# Reading a binder's interface, one mutation at a time

The target is a YfiR family protein from a Campylobacterota bacterium, possibly just one domain of it. The binder is a small helical protein, a minibinder. Every structure and every binding outcome here is computed from modelled complexes of the two; nothing has been measured.

Target sequence: MRKILFSLILTVQVLAFDTPTAAKIFNKIFNEMSMQTPIRVYCINAKYQKVIQLAKDLKLEKNVTFADIVLVDALSEIPKGKHPIIFTTNLSVFRKNTHAIGAFYWEHGRPKIVFLQSRLQKHNITLSKSFQRYIVKELP

Starting design: SMSREEIIARVVELGRRIVANPSAEDAAEFRALLAQLSDDEALEAGMDDPHFGEVMHRYFNGAAEQ

Backbone model:
């Protein structure tokens, strides 16, 4: 039991955040939202700025008024003024902000992708056929 | 050079090994092979395979604790 806990601590040091992996994931997710490439993403989170810059079909947008979508990991990262739709890595943001049309988050060690049907409809976002399975009618 | 099927099989096996016994060598090979996958292949593997998904979970959460 204690040795398993110490092993998990050591694995954190070995398995640092992998920007290329995240770039692949978000590149795929955003491409499935029927947006024109390069997809302009506003993000103030430094870790995810690097992800956006590495993703082949995404472009980091420093001015929110020119962005197609906002990526946030926390409520504090949401722009104060007018902004486009939000995609989030934080389930609490997804639950609390009506502009957060979708989320990528972890539940019981498993990745989850969700999009709220009512918010997709409100913002006229069409997901690809392969992503229809991630549409939910209710907040998770 | 490895086929697409062999790359996917090796990445899945590395996921299992890393979850059981973390090592820098296995993690480096996992990252290198993952870079050879398409974005579609990487997402599907992460969503479908629990060991691959757990390694991804550690990648997304582990670095934030440095």
């Amino acid at each position: 039991m204690r040795k398993i806990l110490f092993s998990l601590i050591l694995t954190v040091q070995v398995l640092a955040f992998d920007t290329p992996t995240a770039a692949k994931i978000f590149n795929k997710i955003f491409n499935e939202m029927s947006m024109q490439t390069p997809i302009r993403v506003y993000c103030i989170n430094a870790k995810y700025q690097k992800v956006i810059q590495l993703a082949k079909d995404l472009k980091l947008e420093k001015n929110v008024t020119f962005a197609d979508i906002v990526l946030v990991d926390a409520l504090s990262e949401i722009p104060k003024g007018k902004h486009p739709i939000i995609f989030t890595t934080n389930l609490s943001v997804f639950r609390k902000n009506t502009h957060a049309i979708g989320a990528f988050y972890w539940e019981h060690g498993r990745p989850k992708i969700v999009f709220l049907q009512s918010r997709l409809q409100k913002h006229n976002i069409t997901l690809s056929k392969s992503f229809q399975r991630y549409i939910v009618k209710e907040l998770p | 050079s490895m086929s697409r099927e062999e790359i996917i099989a090796r990445v899945v096996e590395l996921g299992r090994r890393i979850v059981a016994n973390p090592s820098a060598e296995d993690a480096a090979e996992f990252r290198a092979l993952l870079a050879q996958l398409s974005d579609d292949e990487a997402l599907e593997a992460g969503m479908d395979d629990p060991h691959f998904g757990e390694v991804m979970h550690r990648y997304f959460n582990g670095a934030a604790e440095q």

The starting design sets three of its helices and a connecting loop against the target. In helix 4, Phe60 and Met56 lie against a greasy patch that includes the target's Ile25, Phe104 and Trp106. In helix 3, Leu43 and Met47 cover neighbouring ground around the target's Ile113, while Asp39 and Asp40 face its lysines. In helix 2, Arg31 pairs with the target's Asp18. This design is the first running best, and each step changes one residue of whichever design currently holds that title.

## D40F

Q: Asp40 sits in helix 3, on the side facing the target's lysines. What does an aromatic ring do in place of its acid?

A: The mutation gives a poorer predicted binder, so the running best stays. Asp40 lies against the target's Lys28 and forms a salt bridge with it. With Phe40, the model no longer settles on a dependable arrangement. A likely reason is that a neutral ring cannot answer the lysine's positive charge.

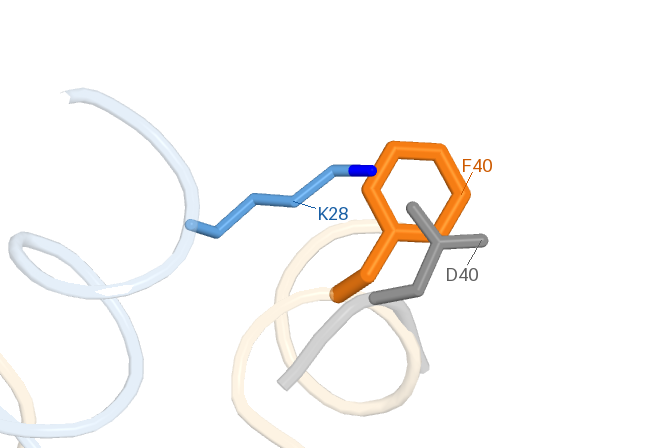
Close-up of D40F laid onto the earlier pose, with the old side chain gray, the new one orange and the target's Lys28 blue. These views use one predicted model apiece and draw its polar contacts as dashes; the text follows the consensus of the predictions, so the two can differ.

## F60S

Q: Phe60 is in helix 4, against the greasy patch. Can a small, polar serine stand in for it?

A: Ser60 is predicted to bind much more weakly, and the mutation is dropped. Phe60 touches the target's Phe17, Ala22, Phe26, Phe104 and Trp106; the serine model offers no reliable placement. Serine is probably too small and too polar to fill that space.

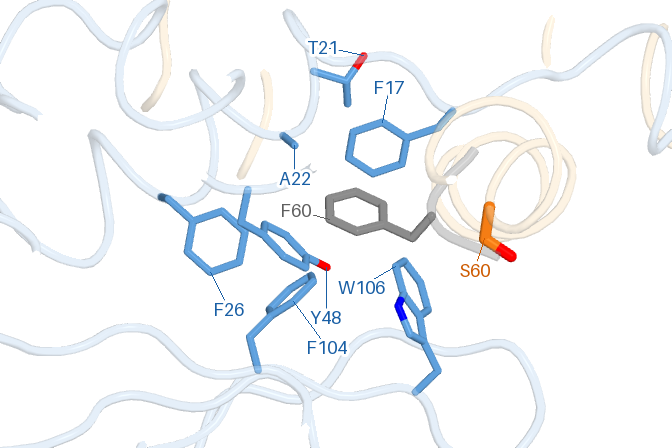
Close-up of F60S laid onto the earlier pose, with target residues including Phe17, Ala22, Phe104 and Trp106.

## D39N

Q: Asp39 opens helix 3. Asparagine is nearly the same size but carries no charge. Does that matter?

A: It is predicted to destabilize the complex severely, and Asp39 is kept. The aspartate forms salt bridges with the target's Lys24 and Lys56 and a hydrogen bond with its Asn27. No trustworthy pose emerges for Asn39. Since size hardly changes, the lost negative charge is the likeliest culprit.

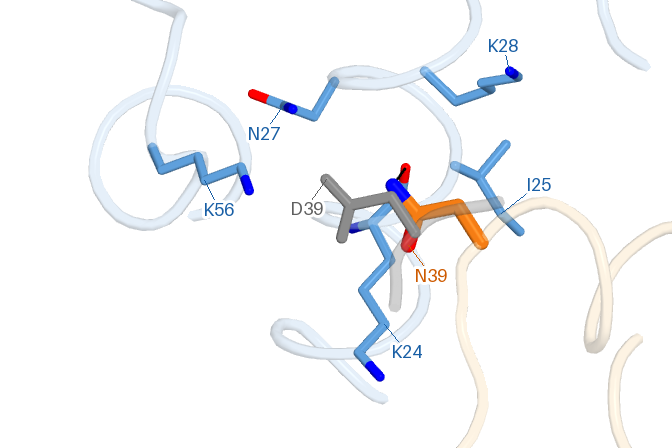
Close-up of D39N, with the target's Lys24, Asn27 and Lys56 among the residues drawn.

## E65Q

Q: Glu65 lies near the binder's tail, at the end of helix 4. What follows from removing its charge?

A: Essentially nothing: the predicted binding is about the same, and the running best is left as it was. Neither Glu65 nor Gln65 keeps a steady contact with the target, which probably explains the indifference.

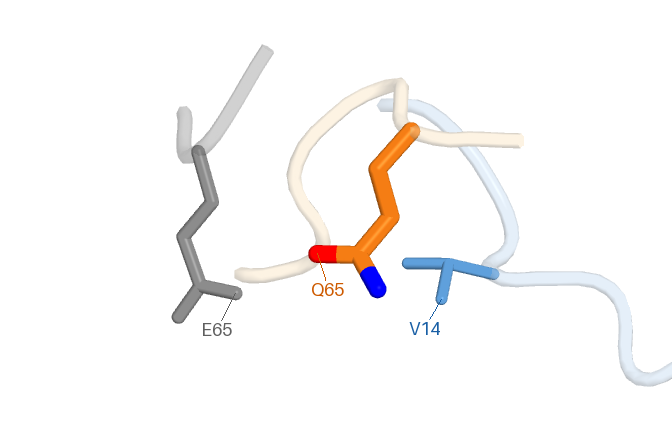
Close-up of E65Q with the old binder laid onto the new pose, and the target's Val14 drawn.

## M56Y

Q: Met56 is in helix 4, one turn before Phe60. Would a bulkier aromatic side chain serve here?

A: Tyr56 is a far poorer predicted binder, so Met56 remains. The methionine rests on the target's Ile25 and Trp106, and the tyrosine version has no pose that can be relied on. Tyrosine is larger, more rigid and carries a polar hydroxyl, so it may not fit where flexible methionine does.

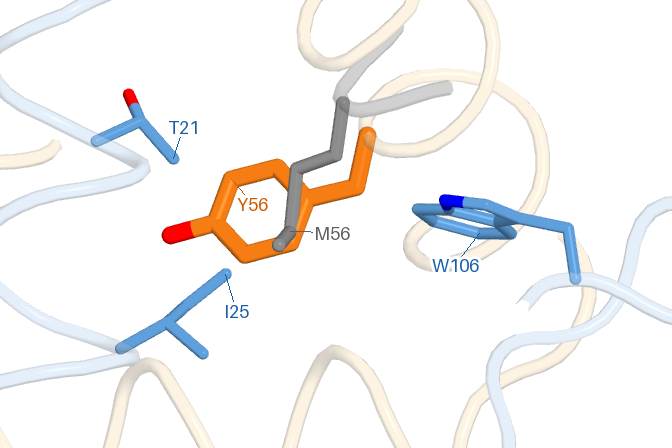
Close-up of M56Y, with the target's Thr21, Ile25 and Trp106.

## F60H

Q: Back to Phe60 in helix 4. Histidine is also an aromatic ring, though a smaller and more polar one. Is a ring enough?

A: The mutation is expected to hurt badly, and Phe60 stays. The phenylalanine's contacts with the target's Phe17, Ala22, Phe26, Phe104 and Trp106 have no dependable replacement in the histidine model. This suggests that the site asks for greasy bulk, not merely for a ring.

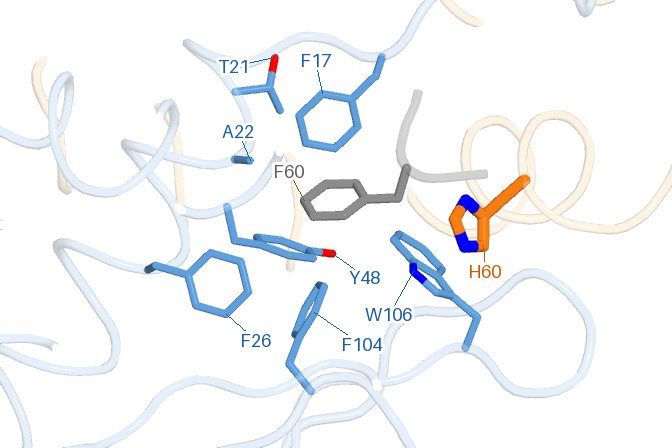
Close-up of F60H laid onto the earlier pose, with the target's Phe17, Phe26, Phe104 and Trp106 among those drawn.

## L43I

Q: Leu43 sits mid-interface in helix 3. Isoleucine has the same atoms in a different branching pattern. Is the swap harmless?

A: No; it is predicted to weaken binding by a large margin, and the running best holds. Leu43 touches the target's Ile25, Lys28, Ile113 and Phe131, whereas Ile43 yields no pose worth trusting. Greasiness and size are almost unchanged, so side-chain shape is the probable difference.

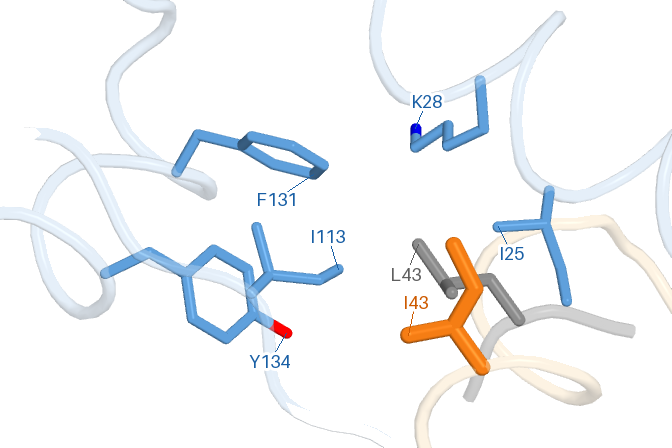
Close-up of L43I, with the target's Ile25, Lys28, Ile113 and Phe131 among those drawn.

## F60D

Q: At position 60 in helix 4, what if the phenylalanine gives way to a negatively charged aspartate?

A: Asp60 is a poorer predicted binder, and the mutation is not carried forward. Again the greasy contacts, notably with the target's Phe104 and Trp106, are left without a reliable substitute. A charged group is likely to be unwelcome in such surroundings. The predicted loss is smaller than with serine or histidine, and the contacts do not say why.

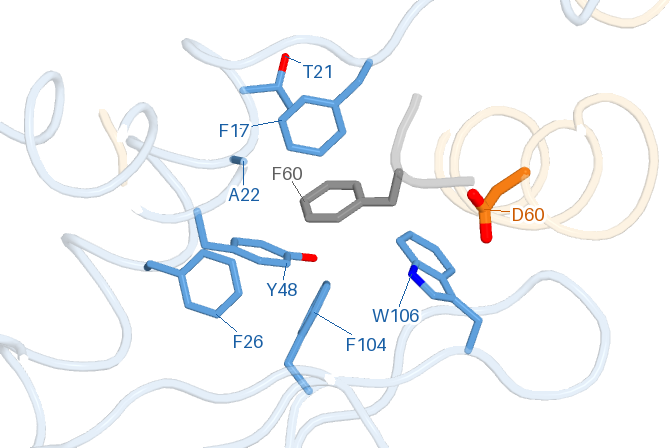
Close-up of F60D laid onto the earlier pose, with the target's Phe17, Ala22, Phe104 and Trp106 among those drawn.

## L34M

Q: Leu34 is in helix 2, facing the target's Thr21. Does methionine, similar in size and also greasy, change anything?

A: Binding is predicted to stay about level, so the running best is unchanged. Leu34 rests against the target's Thr21, and Met34 does the same. Two greasy side chains of similar size seem interchangeable here.

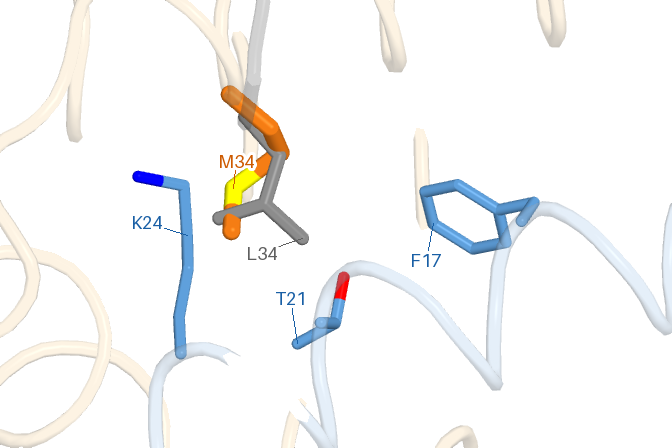
Close-up of L34M, with the target's Phe17, Thr21 and Lys24.

## L43H

Q: Leu43 in helix 3 comes up again, this time replaced by a polar ring. How does histidine fare?

A: This step is predicted to destabilize the complex strongly, and Leu43 is retained. The leucine's contacts with the target's Ile25, Lys28, Ile113 and Phe131 are not recovered in any arrangement the model can support. Histidine's polarity and different shape both plausibly count against it.

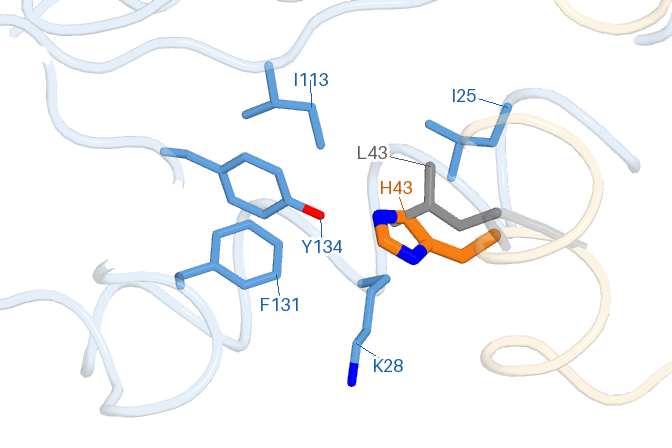
Close-up of L43H, with the target's Ile25, Ile113, Phe131 and Tyr134 among those drawn.

## Y59E

Q: Tyr59, beside Phe60 in helix 4, faces a target loop. What does a glutamate do there?

A: Glu59 is expected to hurt, and it is set aside. Tyr59 lies against the target's Leu15 and Asp18; the glutamate model leaves its own placement in doubt. The swap gives up an aromatic surface and brings a negative charge towards Asp18, so repulsion may contribute.

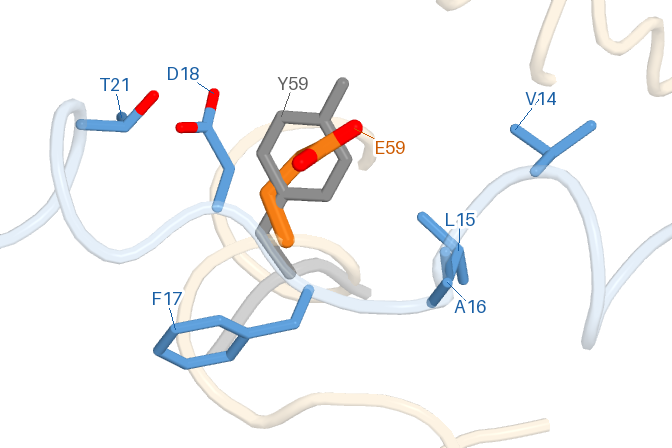
Close-up of Y59E, with the target's Leu15, Phe17 and Asp18 among those drawn.

## R31E

Q: Arg31 in helix 2 forms a salt bridge with the target's Asp18. What happens when its charge is reversed?

A: The mutant is predicted to bind far more tightly and becomes the new running best. Charge alone would suggest the opposite, since the salt bridge disappears. Glu31 instead rests on the target's Pro20, and the whole pose shifts: the binder's Ile18 now meets the target's Val14 and Phe17, and Phe30 also reaches Phe17. Leu43 loses Ile113 and Phe60 loses Phe17. These trades do not clearly explain so large a gain.

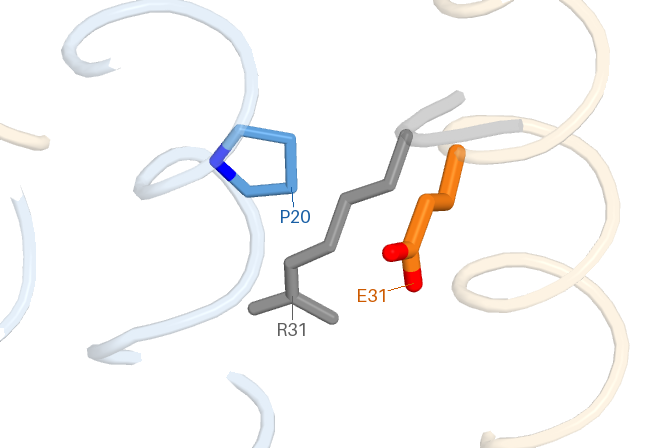
Close-up of R31E with the old binder laid onto the new pose, and the target's Pro20 drawn.

## I18V

Q: In the new running best, Ile18 of helix 1 touches the target. Does valine, one carbon shorter, do the same job?

A: Val18 makes a poorer predicted binder, so Ile18 stays. The isoleucine's contacts with the target's Val14 and Phe17 vanish, and nothing steady replaces them. Contacts from Pro22, Phe30 and Tyr59 are lost too. The shorter side chain probably reaches less of the greasy surface.

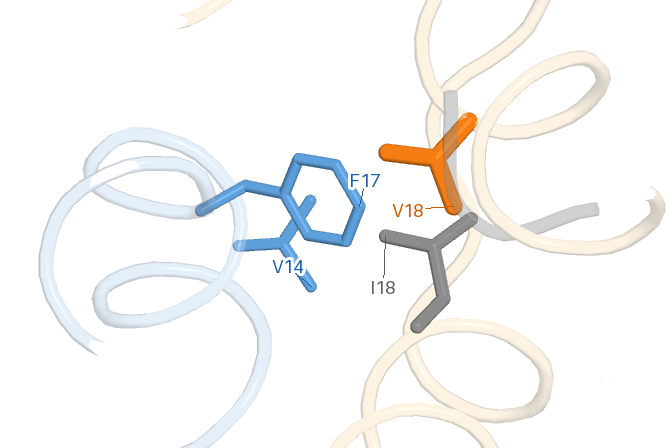
Close-up of I18V, with the target's Val14 and Phe17.

## E31F

Q: Glu31 in helix 2 now rests on the target's Pro20. Would a large aromatic ring make more of that neighbour?

A: Phe31 is predicted to bind much more weakly, and Glu31 is kept. The contact with Pro20 gives way to a model without a settled pose. Glutamate outperforms both arginine and phenylalanine here, but the contacts do not show why.

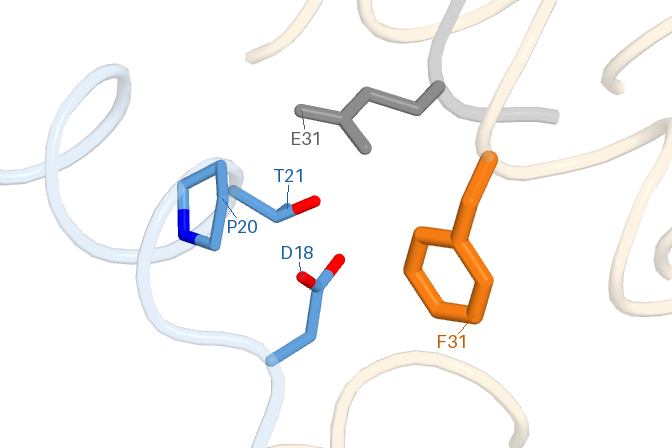
Close-up of E31F, with the target's Asp18, Pro20 and Thr21.

## L37Q

Q: Leu37 lies in the loop before helix 3, where its backbone hydrogen-bonds to the target's Lys24. Does its side chain matter?

A: Apparently so: glutamine is expected to hurt a great deal, and the running best stands. No firm pose is found for Gln37. The recorded contact belongs to the backbone, which both residues have, so it cannot by itself explain the loss. Exchanging a greasy side chain for a polar one may disturb the loop.

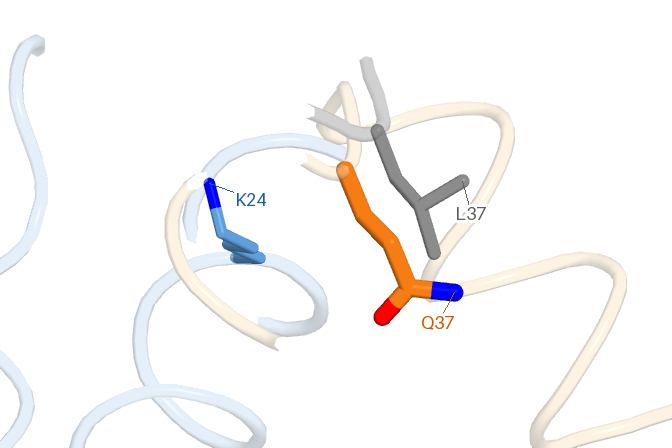
Close-up of L37Q, with the target's Lys24.

## L37N

Q: What about asparagine, shorter than glutamine but equally uncharged and polar, at the same loop position?

A: The complex is again predicted to be heavily destabilized, and Leu37 survives. As before, the backbone bond to the target's Lys24 belongs to a model that no longer holds with confidence. Two polar replacements failing alike hints that a greasy residue is needed here.

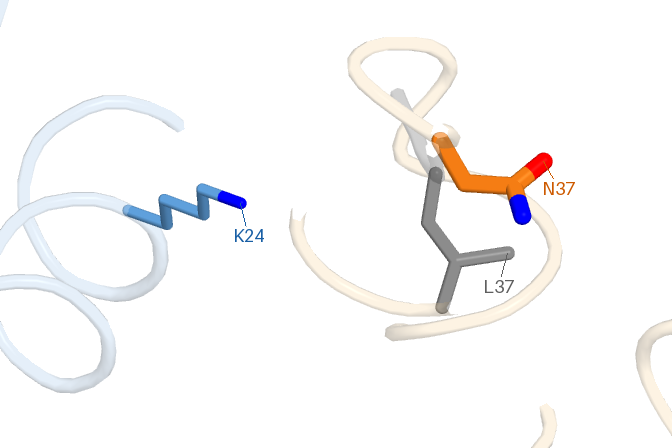
Close-up of L37N, with the target's Lys24.

## A42W

Q: Ala42, in helix 3, is a tiny side chain against the target's Lys24. Can tryptophan cover more?

A: Trp42 is a much poorer predicted binder, and the mutation goes no further. Alanine's modest contact with Lys24 is exchanged for an uncertain pose. The likely trouble is size: tryptophan is far bulkier than the residue it replaces.

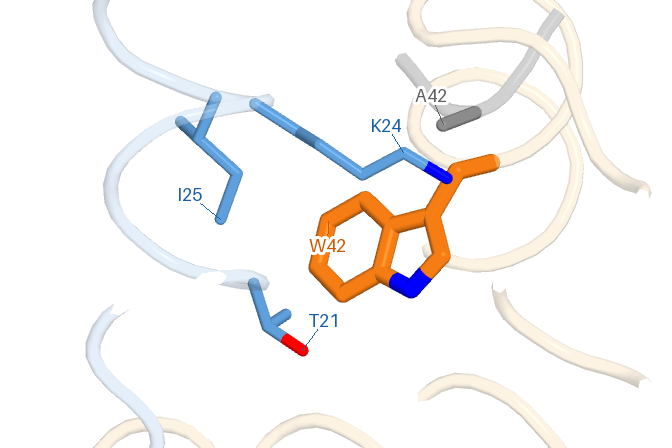
Close-up of A42W, with the target's Thr21, Lys24 and Ile25.

## G46L

Q: Gly46 in helix 3 has no side chain and only grazes the target's Pro111. What does leucine bring?

A: Leu46 is predicted to stabilize the complex by a wide margin and becomes the running best. It reaches the target's Ile25, Phe104, Trp106 and Pro111, so added greasy surface is a plausible reason. The pose shifts as well. Ala35 gains a backbone hydrogen bond to Lys24, while Ile18 and Phe30 lose Phe17, and Pro22 loses Val14. Glu31 and Asp40 also end up near the target's like-charged Asp18 and Glu32, an apparent cost.

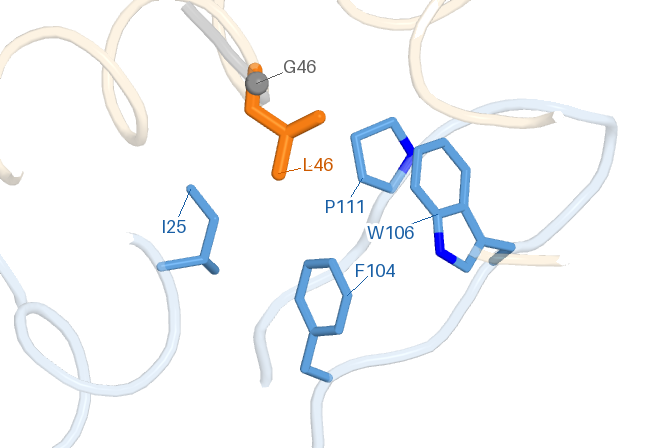
Close-up of G46L, with the target's Ile25, Phe104, Trp106 and Pro111.

## The final design

The last running best is the overall best. It carries R31E and G46L, and is predicted to bind far more tightly than the starting design, with a confidently modelled interface.

Final design: SMSREEIIARVVELGRRIVANPSAEDAAEFEALLAQLSDDEALEALMDDPHFGEVMHRYFNGAAEQ

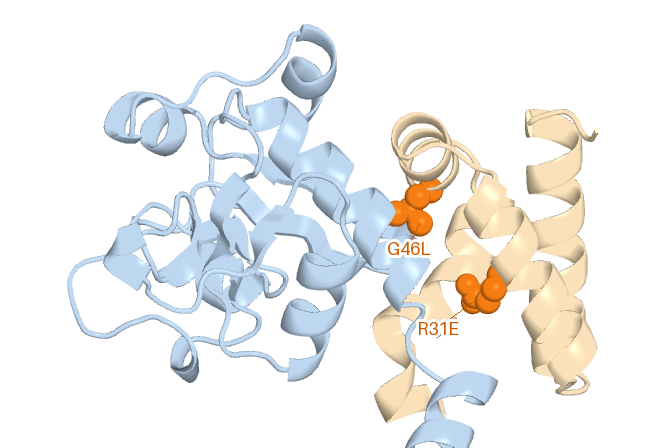
The whole final complex, with the target pale blue, the binder pale orange and the side chains that differ from the start as orange spheres.

## What this target wants from a binder

The predictions favor a greasy core matched to the target's Ile25, Phe104, Trp106 and Ile113. Position 60 wants phenylalanine: serine, histidine and aspartate all lose. Position 43 wants leucine specifically, as even isoleucine fails. Position 46 gains from leucine over glycine, and Met56 is better than tyrosine.

Around that core, the target's lysines favor acids. Asp39 needs its charge, and Asp40 is better than phenylalanine. Ala42, between them and the core, should stay small, judging by tryptophan. Leu37 should not become polar, although its backbone contact leaves the reason open.

At the edge, Tyr59 is preferred to glutamate, and Ile18 to valine once Glu31 is in place. Glutamate at 31 is favored over arginine and phenylalanine, but treat that as an observation rather than a charge rule, because it sits near the target's Asp18. Leu34 tolerates methionine, and Glu65 tolerates glutamine. Above all, avoid polar groups in the greasy core and oversized ones in tight places, and remember that a small change can shift the whole pose.